Redesigning a minibinder against a bacterial TRAM domain-containing protein

The surface that the binder covered on this bacterial TRAM domain-containing protein was made up of short strands and the loops beside them. The strands offered leucine side chains and an aspartate, one loop displayed a proline and a tryptophan, and another carried a methionine. The binder, a helical protein of 79 residues, lay against this surface with its first and third helices.

Target sequence: MLRAVPHSARHDLILTLKSTGLRESIRLVGQRIDAFAHLRKLMGQPIHTLTQGKENTVLGFDGPTVLVATAKAPWGEPVEVADVQAALDRLSAGEEVEVTVESLGHRSAFVGAMLAQVPGAVVSKTRPRKVRIA

Starting binder sequence: DLRRAFRRFRRRFRRFFDAADSNSSSDFNRESKREAKEIFSEMKDYMERHPSEDDEKSPVFRLLYDFFKKFFEKFMKSQ

Predicted structure:
């Protein structure tokens, strides 16, 4: 029966799976999480950092950067989307990602907070904070 | 376009914040109130002239306006 289904109907099935919780499960099994889409979904939502609990809010994008409002920079400081993508790729590959400058760079608090927003992510109780997919 | 307007207002917000953070004189407070009113007026005028632009790029411009408003309201309370 599925072999007789038109090519467009297979694409619809794939899109349906992507729009359900099953799509999130497929991502947890090594499918790439797109950083741009992840950040866009979180725009306007105040997200607290994992160690100090500071509020960060995604304001929008300027080319290859995401602009992040903080108490010190409410107009938005630039963060490279590539840095978020690299961290998401490590998380998707099953790594327990450490939330430190050595691991995630100078915007580690923001990047770590973005990792924690991935469905299925768990954050360690110990310090330094670490994020992994359960 | 919206991208250029967003960058322009973001720069003005940053300059206002830096000035407010480094200054406590009563003359600055009067000048800062005037500057803030100009920024609000310009942002409002832009949004009224380009109502459909926010729909395409999410509410990015309104988010910046809201953050500036919150900052300014907090600044005026602390004066």
């Amino acid at each position: 029966m599925l072999r007789a289904v038109p090519h467009s109907a297979r694409h619809d099935l794939i899109l349906t799976l992507k729009s359900t919780g099953l799509r999130e499960s497929i991502r947890l099994v090594g499918q790439r999480i797109d950083a741009f889409a992840h950040l866009r979904k979180l725009m306007g939502q105040p997200i607290h950092t994992l160690t100090q609990g500071k509020e960060n809010t995604v304001l929008g994008f300027d080319g290859p950067t995401v602009l992040v409002a903080t108490a010190k920079a409410p107009w938005g400081e630039p963060v490279e989307v590539a840095d978020v993508q690299a961290a998401l790729d490590r998380l998707s590959a099953g790594e327990e990602v450490e939330v430190t400058v050595e691991s995630l760079g100078h915007r580690s608090a923001f990047v770590g907070a973005m990792l924690a927003q991935v469905p299925g992510a768990v954050v360690s109780k110990t310090r330094p904070r670490k994020v992994r997919i359960a | 376009d919206l991208r250029r307007a967003f960058r322009r207002f973001r720069r003005r917000f940053r300059r206002f914040f830096d000035a407010a953070d480094s200054n406590s004189s009563s003359d600055f407070n009067r000048e800062s109130k005037r500057e803030a009113k100009e920024i609000f007026s310009e942002m409002k005028d832009y949004m009224e002239r380009h109502p459909s632009e926010d729909d395409e790029k999410s509410p990015v411009f309104r988010l910046l306006y809201d953050f500036f408003k919150k900052f300014f309201e907090k600044f005026m309370k602390s004066q």

All structures and outcomes here were computed, with each effect judged by comparing predicted interfaces, and none was measured.

In the starting model, the binder's first helix ran from target D62, which formed salt bridges with binder R3 and R7, past target L67 to the loop containing P74, W75 and G76. The third helix lay mainly over the target strand around L59. Each round changed the running best and was compared with it, beginning with the starting design.

Round 1. The replacement F6R, in the first helix, greatly reduced predicted binding. Binder F6 had rested against target L67, pairing an aromatic ring with a hydrophobic side chain. With arginine there, the model could not place the binder reliably, so no new contacts could be read. A charged group is probably a poor substitute for a ring against leucine. The starting design remained the running best.

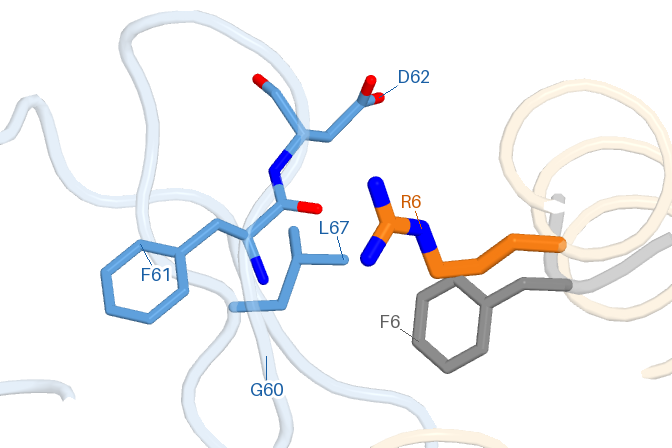
F6R near target G60, F61, D62 and L67, with the variant laid onto the earlier design's pose, the old side chain in gray, the new one in orange and target residues in blue. Only one of the repeated predictions is pictured each time, with dashes for its possible hydrogen bonds; the discussion ignores those that don't recur across predictions.

Round 2. With D18E, V60M and F71H made together, the modelled interface improved. In the third helix, binder V60 had touched target L59 and G60, whereas the longer, flexible methionine lay against G60 and F61. Binder F71 had lacked a consistent partner, but histidine reached target P74. Position 18, in the first helix, only grazed target W75 with either acidic side chain. Elsewhere, binder F67 gained contact with target P74 and binder R7 settled against target D62, while binder L64 lost its contact with target W75. Broader coverage of the strand and loop may have helped, though no single replacement could be credited. All three were carried forward in the new running best.

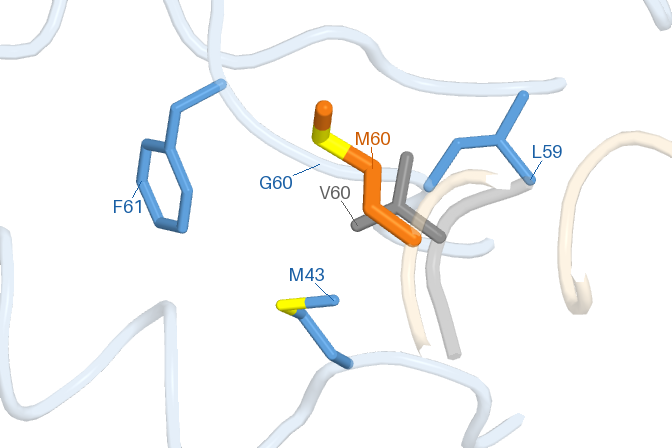
V60M beside target M43, L59, G60 and F61.

Round 3. E18Q left predicted binding essentially unchanged. The neutral glutamine leaned against target W75, which glutamate had only brushed. Binder R7, meanwhile, no longer nestled against target D62. The changes may have offset each other, or both may have mattered little. The running best kept E18.

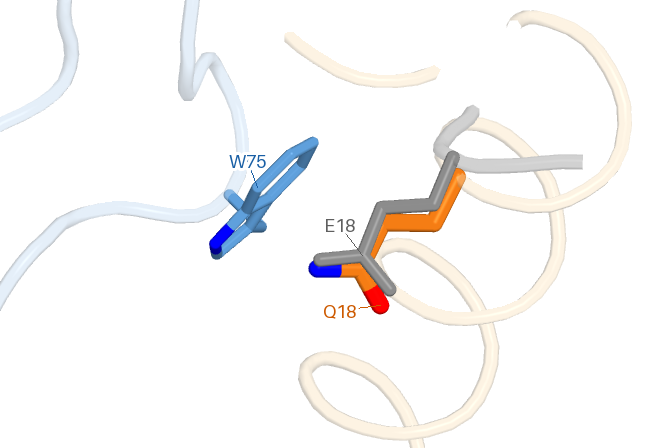
E18Q beside target W75.

Round 4. The combination of E18H, L64F and F67L came out behind in the prediction. Binder H18 and F64 both met target W75, where the earlier side chains had only skimmed the target. Binder F67, in the third helix, had spanned target T57, L59, A69 and P74, but the smaller leucine kept only L59. The close fit of binder R7 against target D62 was also lost. Giving up the broad ring at position 67 plausibly cost more than the additions around the tryptophan supplied, although the three effects could not be separated. None of the replacements was kept.

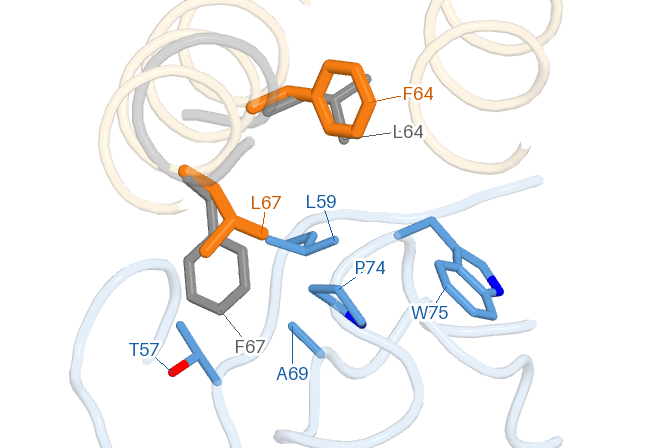
F67L and L64F with target T57, L59, A69, P74 and W75.

Round 5. The variant carrying L63F, in the third helix, was predicted to bind more weakly. Binder L63 had fitted against target M43, G44 and L59, linking a loop to a strand. Phenylalanine retained G44 and L59 but lost M43. Its neighbours shifted too: binder L64 and F68 met target L59, while binder M60 left target G60 and binder F67 left target P74. The ring was suitably hydrophobic, so its shape probably fitted this spot less well and disturbed the seating of the helix. L63 stayed.

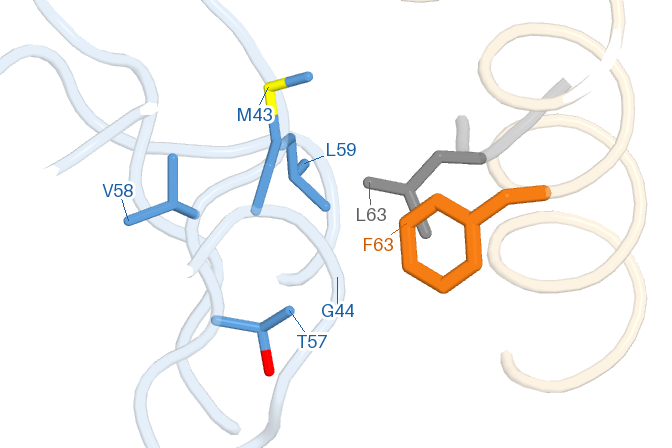
L63F among target M43, G44, T57, V58 and L59.

Round 6. For R10K, the predicted effect was strongly negative. From the first helix, binder R10 had lain against target L67 and W75 and formed hydrogen bonds to the backbone of target W75 and G76. The lysine variant yielded no dependable model of the complex. Lysine preserves the positive charge but lacks arginine's flat guanidinium group, which can donate hydrogen bonds in several directions. Charge alone therefore seemed insufficient, and the running best retained R10.

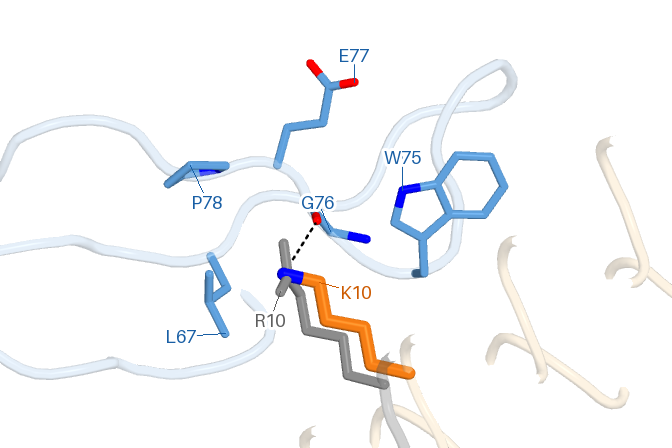
R10K near target L67, W75, G76, E77 and P78.

Round 7. The modelled interface deteriorated with F67W. Like the binder's phenylalanine, tryptophan covered target T57, L59 and A69, but it exchanged the snug contact with target P74 for a hydrogen bond to that residue's backbone. Binder R7 also lost its close fit against target D62. The larger ring system may have sat less comfortably between strand and loop, and the new hydrogen bond did not make up the difference. The replacement was dropped.

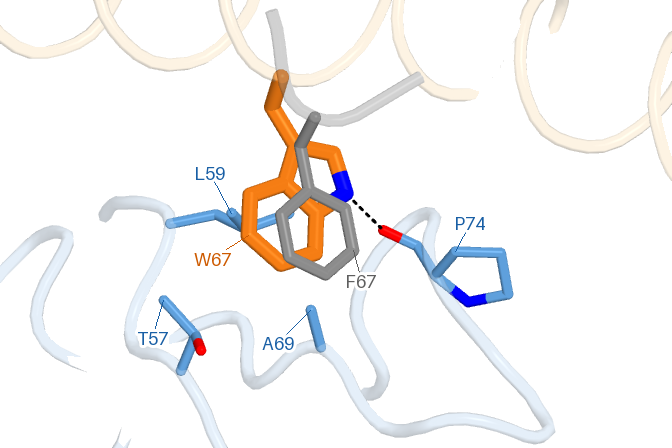
F67W with target T57, L59, A69 and P74.

Round 8. R14F, in the first helix, came out far behind in the prediction. Binder R14 had rested against target W75, and the phenylalanine variant could not be positioned with any certainty. Arginine can lay its long chain and charged end along a tryptophan ring while staying partly exposed to water. A shorter, rigid, uncharged side chain may have been unable to reproduce that arrangement. The running best was unaltered.

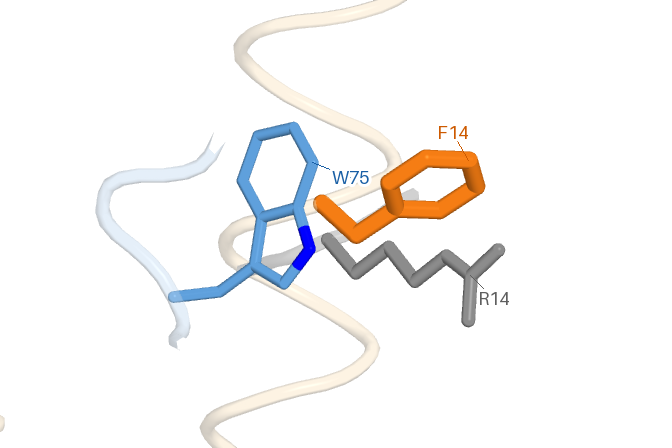
R14F beside target W75.

Round 9. Predicted binding fell sharply with R10L. The model again offered no trustworthy placement for the binder. Leucine might in principle suit the hydrophobic surfaces of target L67 and W75, but its side chain cannot form arginine's hydrogen bonds to the loop backbone. Together with the lysine result, this suggested that the position depended on arginine's combination of reach, flat shape and hydrogen bonding. R10 was kept.

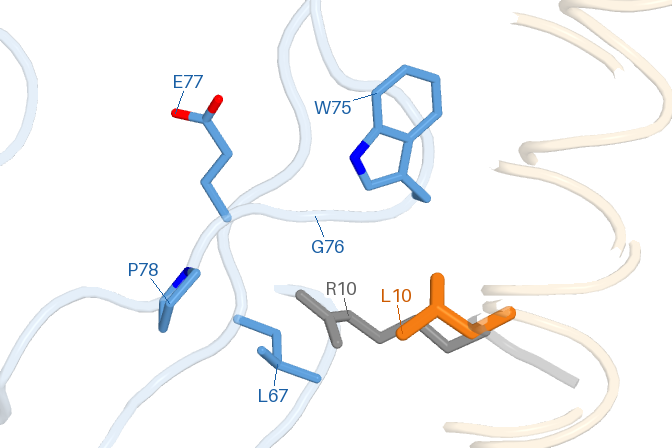
R10L near target L67, W75, G76, E77 and P78.

Round 10. L63A had a large negative effect on predicted binding. Alanine removed most of the binder side chain that had touched target M43, G44 and L59, and the resulting complex was too uncertain to interpret. Alanine is well suited to helices, so lost hydrophobic contact seemed a likelier cause than a damaged helix. With phenylalanine also behind, leucine remained in the running best.

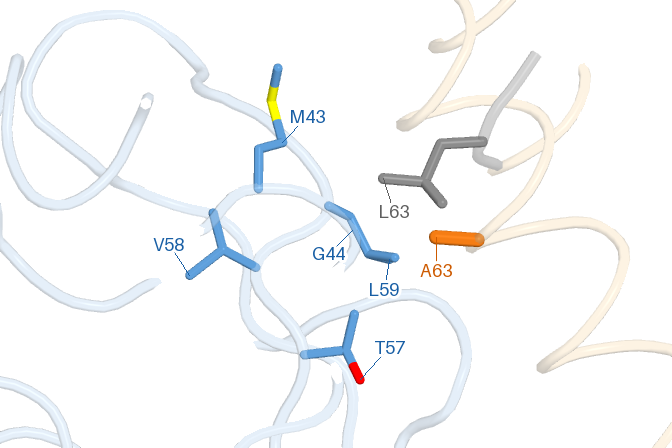
L63A among target M43, G44, T57, V58 and L59.

Round 11. With P59R, in the third helix, the binder was predicted to bind much more tightly. Binder P59 had made no lasting contact, whereas arginine lay against target M43, and binder E56 now touched that methionine as well. Binder R7 lost its close fit against target D62 and binder F67 slipped away from target P74, so those contacts were evidently not required for a favorable result. The long arginine probably helped by extending the interface over the methionine loop. Removing proline, which constrains the backbone, may also have let this end of the helix sit differently. R59 entered the new running best.

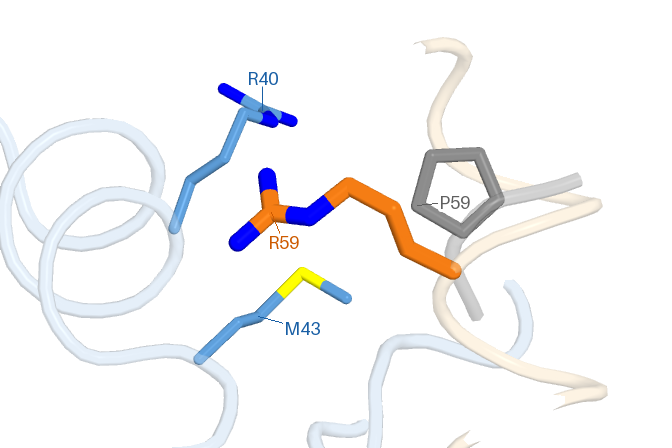
P59R near target R40 and M43.

Round 12. F68Y, also in the third helix, improved predicted binding. Neither the old phenylalanine nor the new tyrosine made a persistent contact with the target, so the contacts did not explain the gain. An indirect effect of the added hydroxyl group on the binder's own structure was possible but not shown. Y68 was carried forward in the running best.

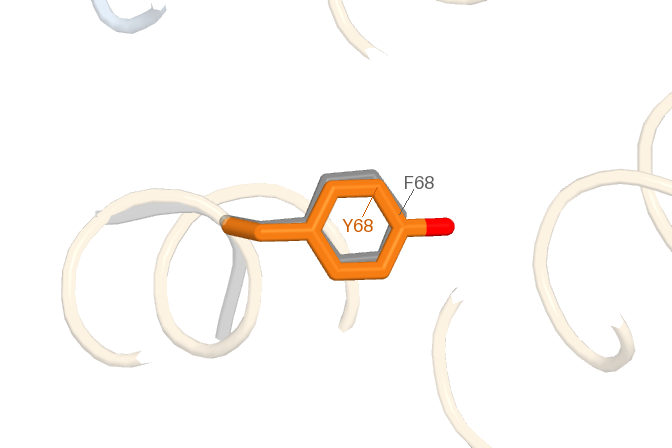
F68Y, with no target residue close enough to be drawn.

Round 13. Taken together, D1S, D21Q and F67H made the modelled interface deteriorate markedly. Position 1, at the tip of the binder chain, stayed clear of the target, and binder Q21 only just reached target K72. Binder H67 kept target L59 and A69 and formed a hydrogen bond to the backbone of target P74, but gave up T57. Binder M60 gained target M43, while contacts disappeared between binder F17 and target K72, binder E56 and target M43, and binder L64 and target W75. The smaller, more polar ring at position 67 was a reasonable suspect, given the earlier results there, but its effect was not isolated. All three replacements were discarded.

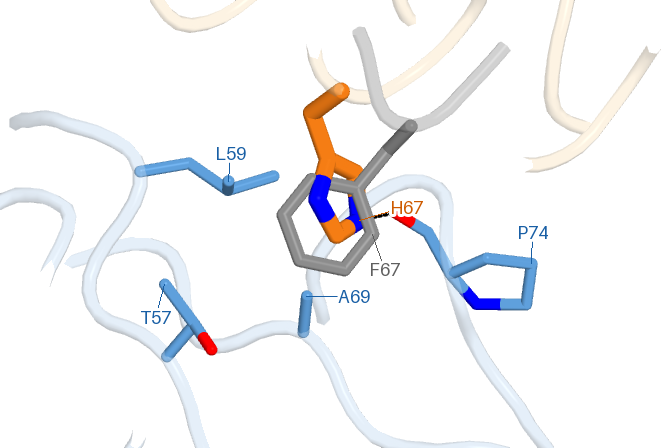
F67H with target T57, L59, A69 and P74.

Round 14. The variant with F13Y, M60Q and L64F was predicted to bind far more weakly. Binder Y13 touched target P74 and W75 just as phenylalanine had, and binder F64 took over leucine's contact with target W75. Binder Q60 stayed against target G60 but bonded to the backbone of F61 where methionine had lain against that residue. Binder E56 also lost target M43. Burying a polar amide in place of methionine may have been costly, but these modest contact changes did not identify the cause of so large a drop. The running best stood.

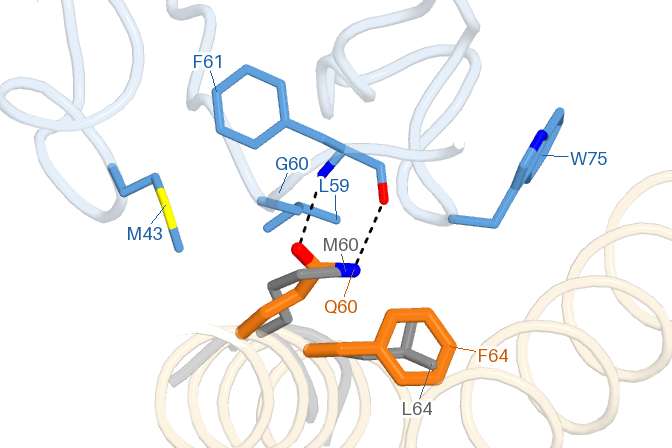
M60Q and L64F with target M43, L59, G60, F61 and W75.

Round 15. F6R, now made in the current running best, strongly reduced predicted binding. This time the model gave an interpretable complex, in which binder R6 formed a hydrogen bond to the backbone of target F61 and abandoned the ring's contact with target L67. Binder R10 lost its hydrogen bond to target W75, and binder F17 and E56 lost target K72 and M43, respectively. Binder M60 and L64 picked up target M43 and L59, and binder Y68 bonded to the backbone of target W75. Such widespread shifts suggested that F6 helped to position the whole binder, and it was retained.

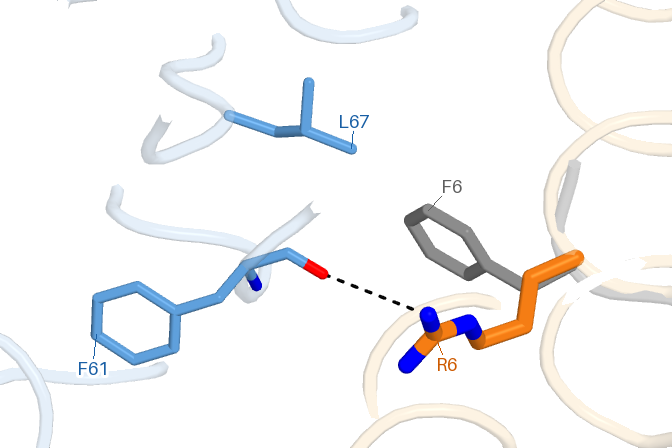
F6R near target F61 and L67.

Round 16. The predicted effect of L63V was heavily negative. The shorter valine still met target G44 and L59 but no longer reached M43. In the first helix, binder F13 lost target P74 and W75, and binder F17 lost target K72. New contacts of binder E18 with target W75 and binder M60 with target M43 did not compensate, nor did a hydrogen bond from binder R59 to the backbone of target R40. As with phenylalanine and alanine, the likely problem was a poorer fit than leucine provided. The replacement was not kept.

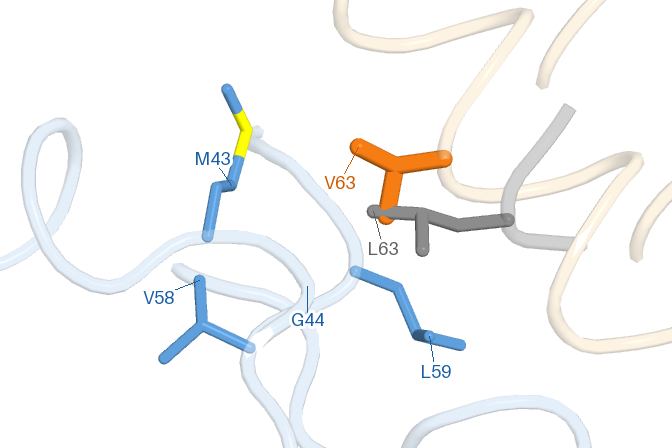
L63V among target M43, G44, V58 and L59.

The best design overall was the one reached in round 12, carrying D18E, P59R, V60M, F68Y and F71H. It came out far ahead of the starting design in the prediction, and its interface was modelled with confidence.

Final binder sequence: DLRRAFRRFRRRFRRFFEAADSNSSSDFNRESKREAKEIFSEMKDYMERHPSEDDEKSRMFRLLYDFYKKHFEKFMKSQ

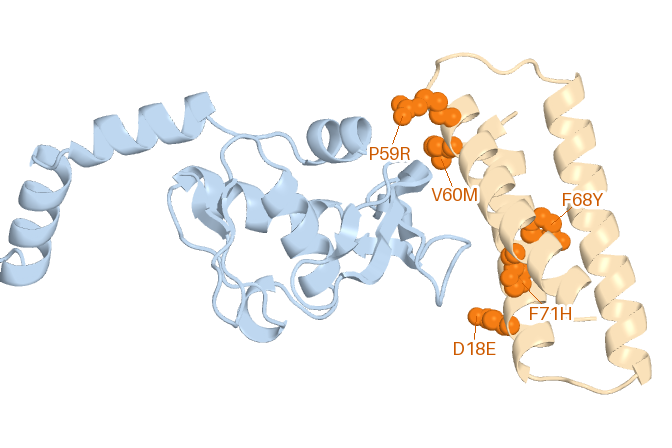
The whole final complex, with the target in pale blue, the binder in pale orange and the side chains that differ from the start as orange spheres.

Against this target, the predictions favored a first helix that combined hydrophobic contact with well-placed arginines. Binder F6 covered target L67, binder R10 bonded to the backbone of target W75 and G76, and binder R14 lay against that tryptophan. Binder F13 and F17 also enclosed target P74 and W75, and binder R7 paired with target D62, although these positions were not tested individually.

On the third helix, the predictions favored leucine at binder position 63, against target M43, G44 and L59, and phenylalanine at position 67, over target T57, L59 and A69. They favored arginine over proline at position 59, where it lay against target M43 and bonded to its backbone, while nearby binder E56 formed a salt bridge with target R40. Binder M60 suited target G60 and F61 but was never isolated as a cause of improvement, and binder Y68 was preferred without a visible contact. The changes to avoid, by these predictions, were putting a charge in place of F6, replacing R10 or R14, making the side chain at 63 or 67 larger or smaller, and trading a well-fitted hydrophobic contact for a backbone hydrogen bond.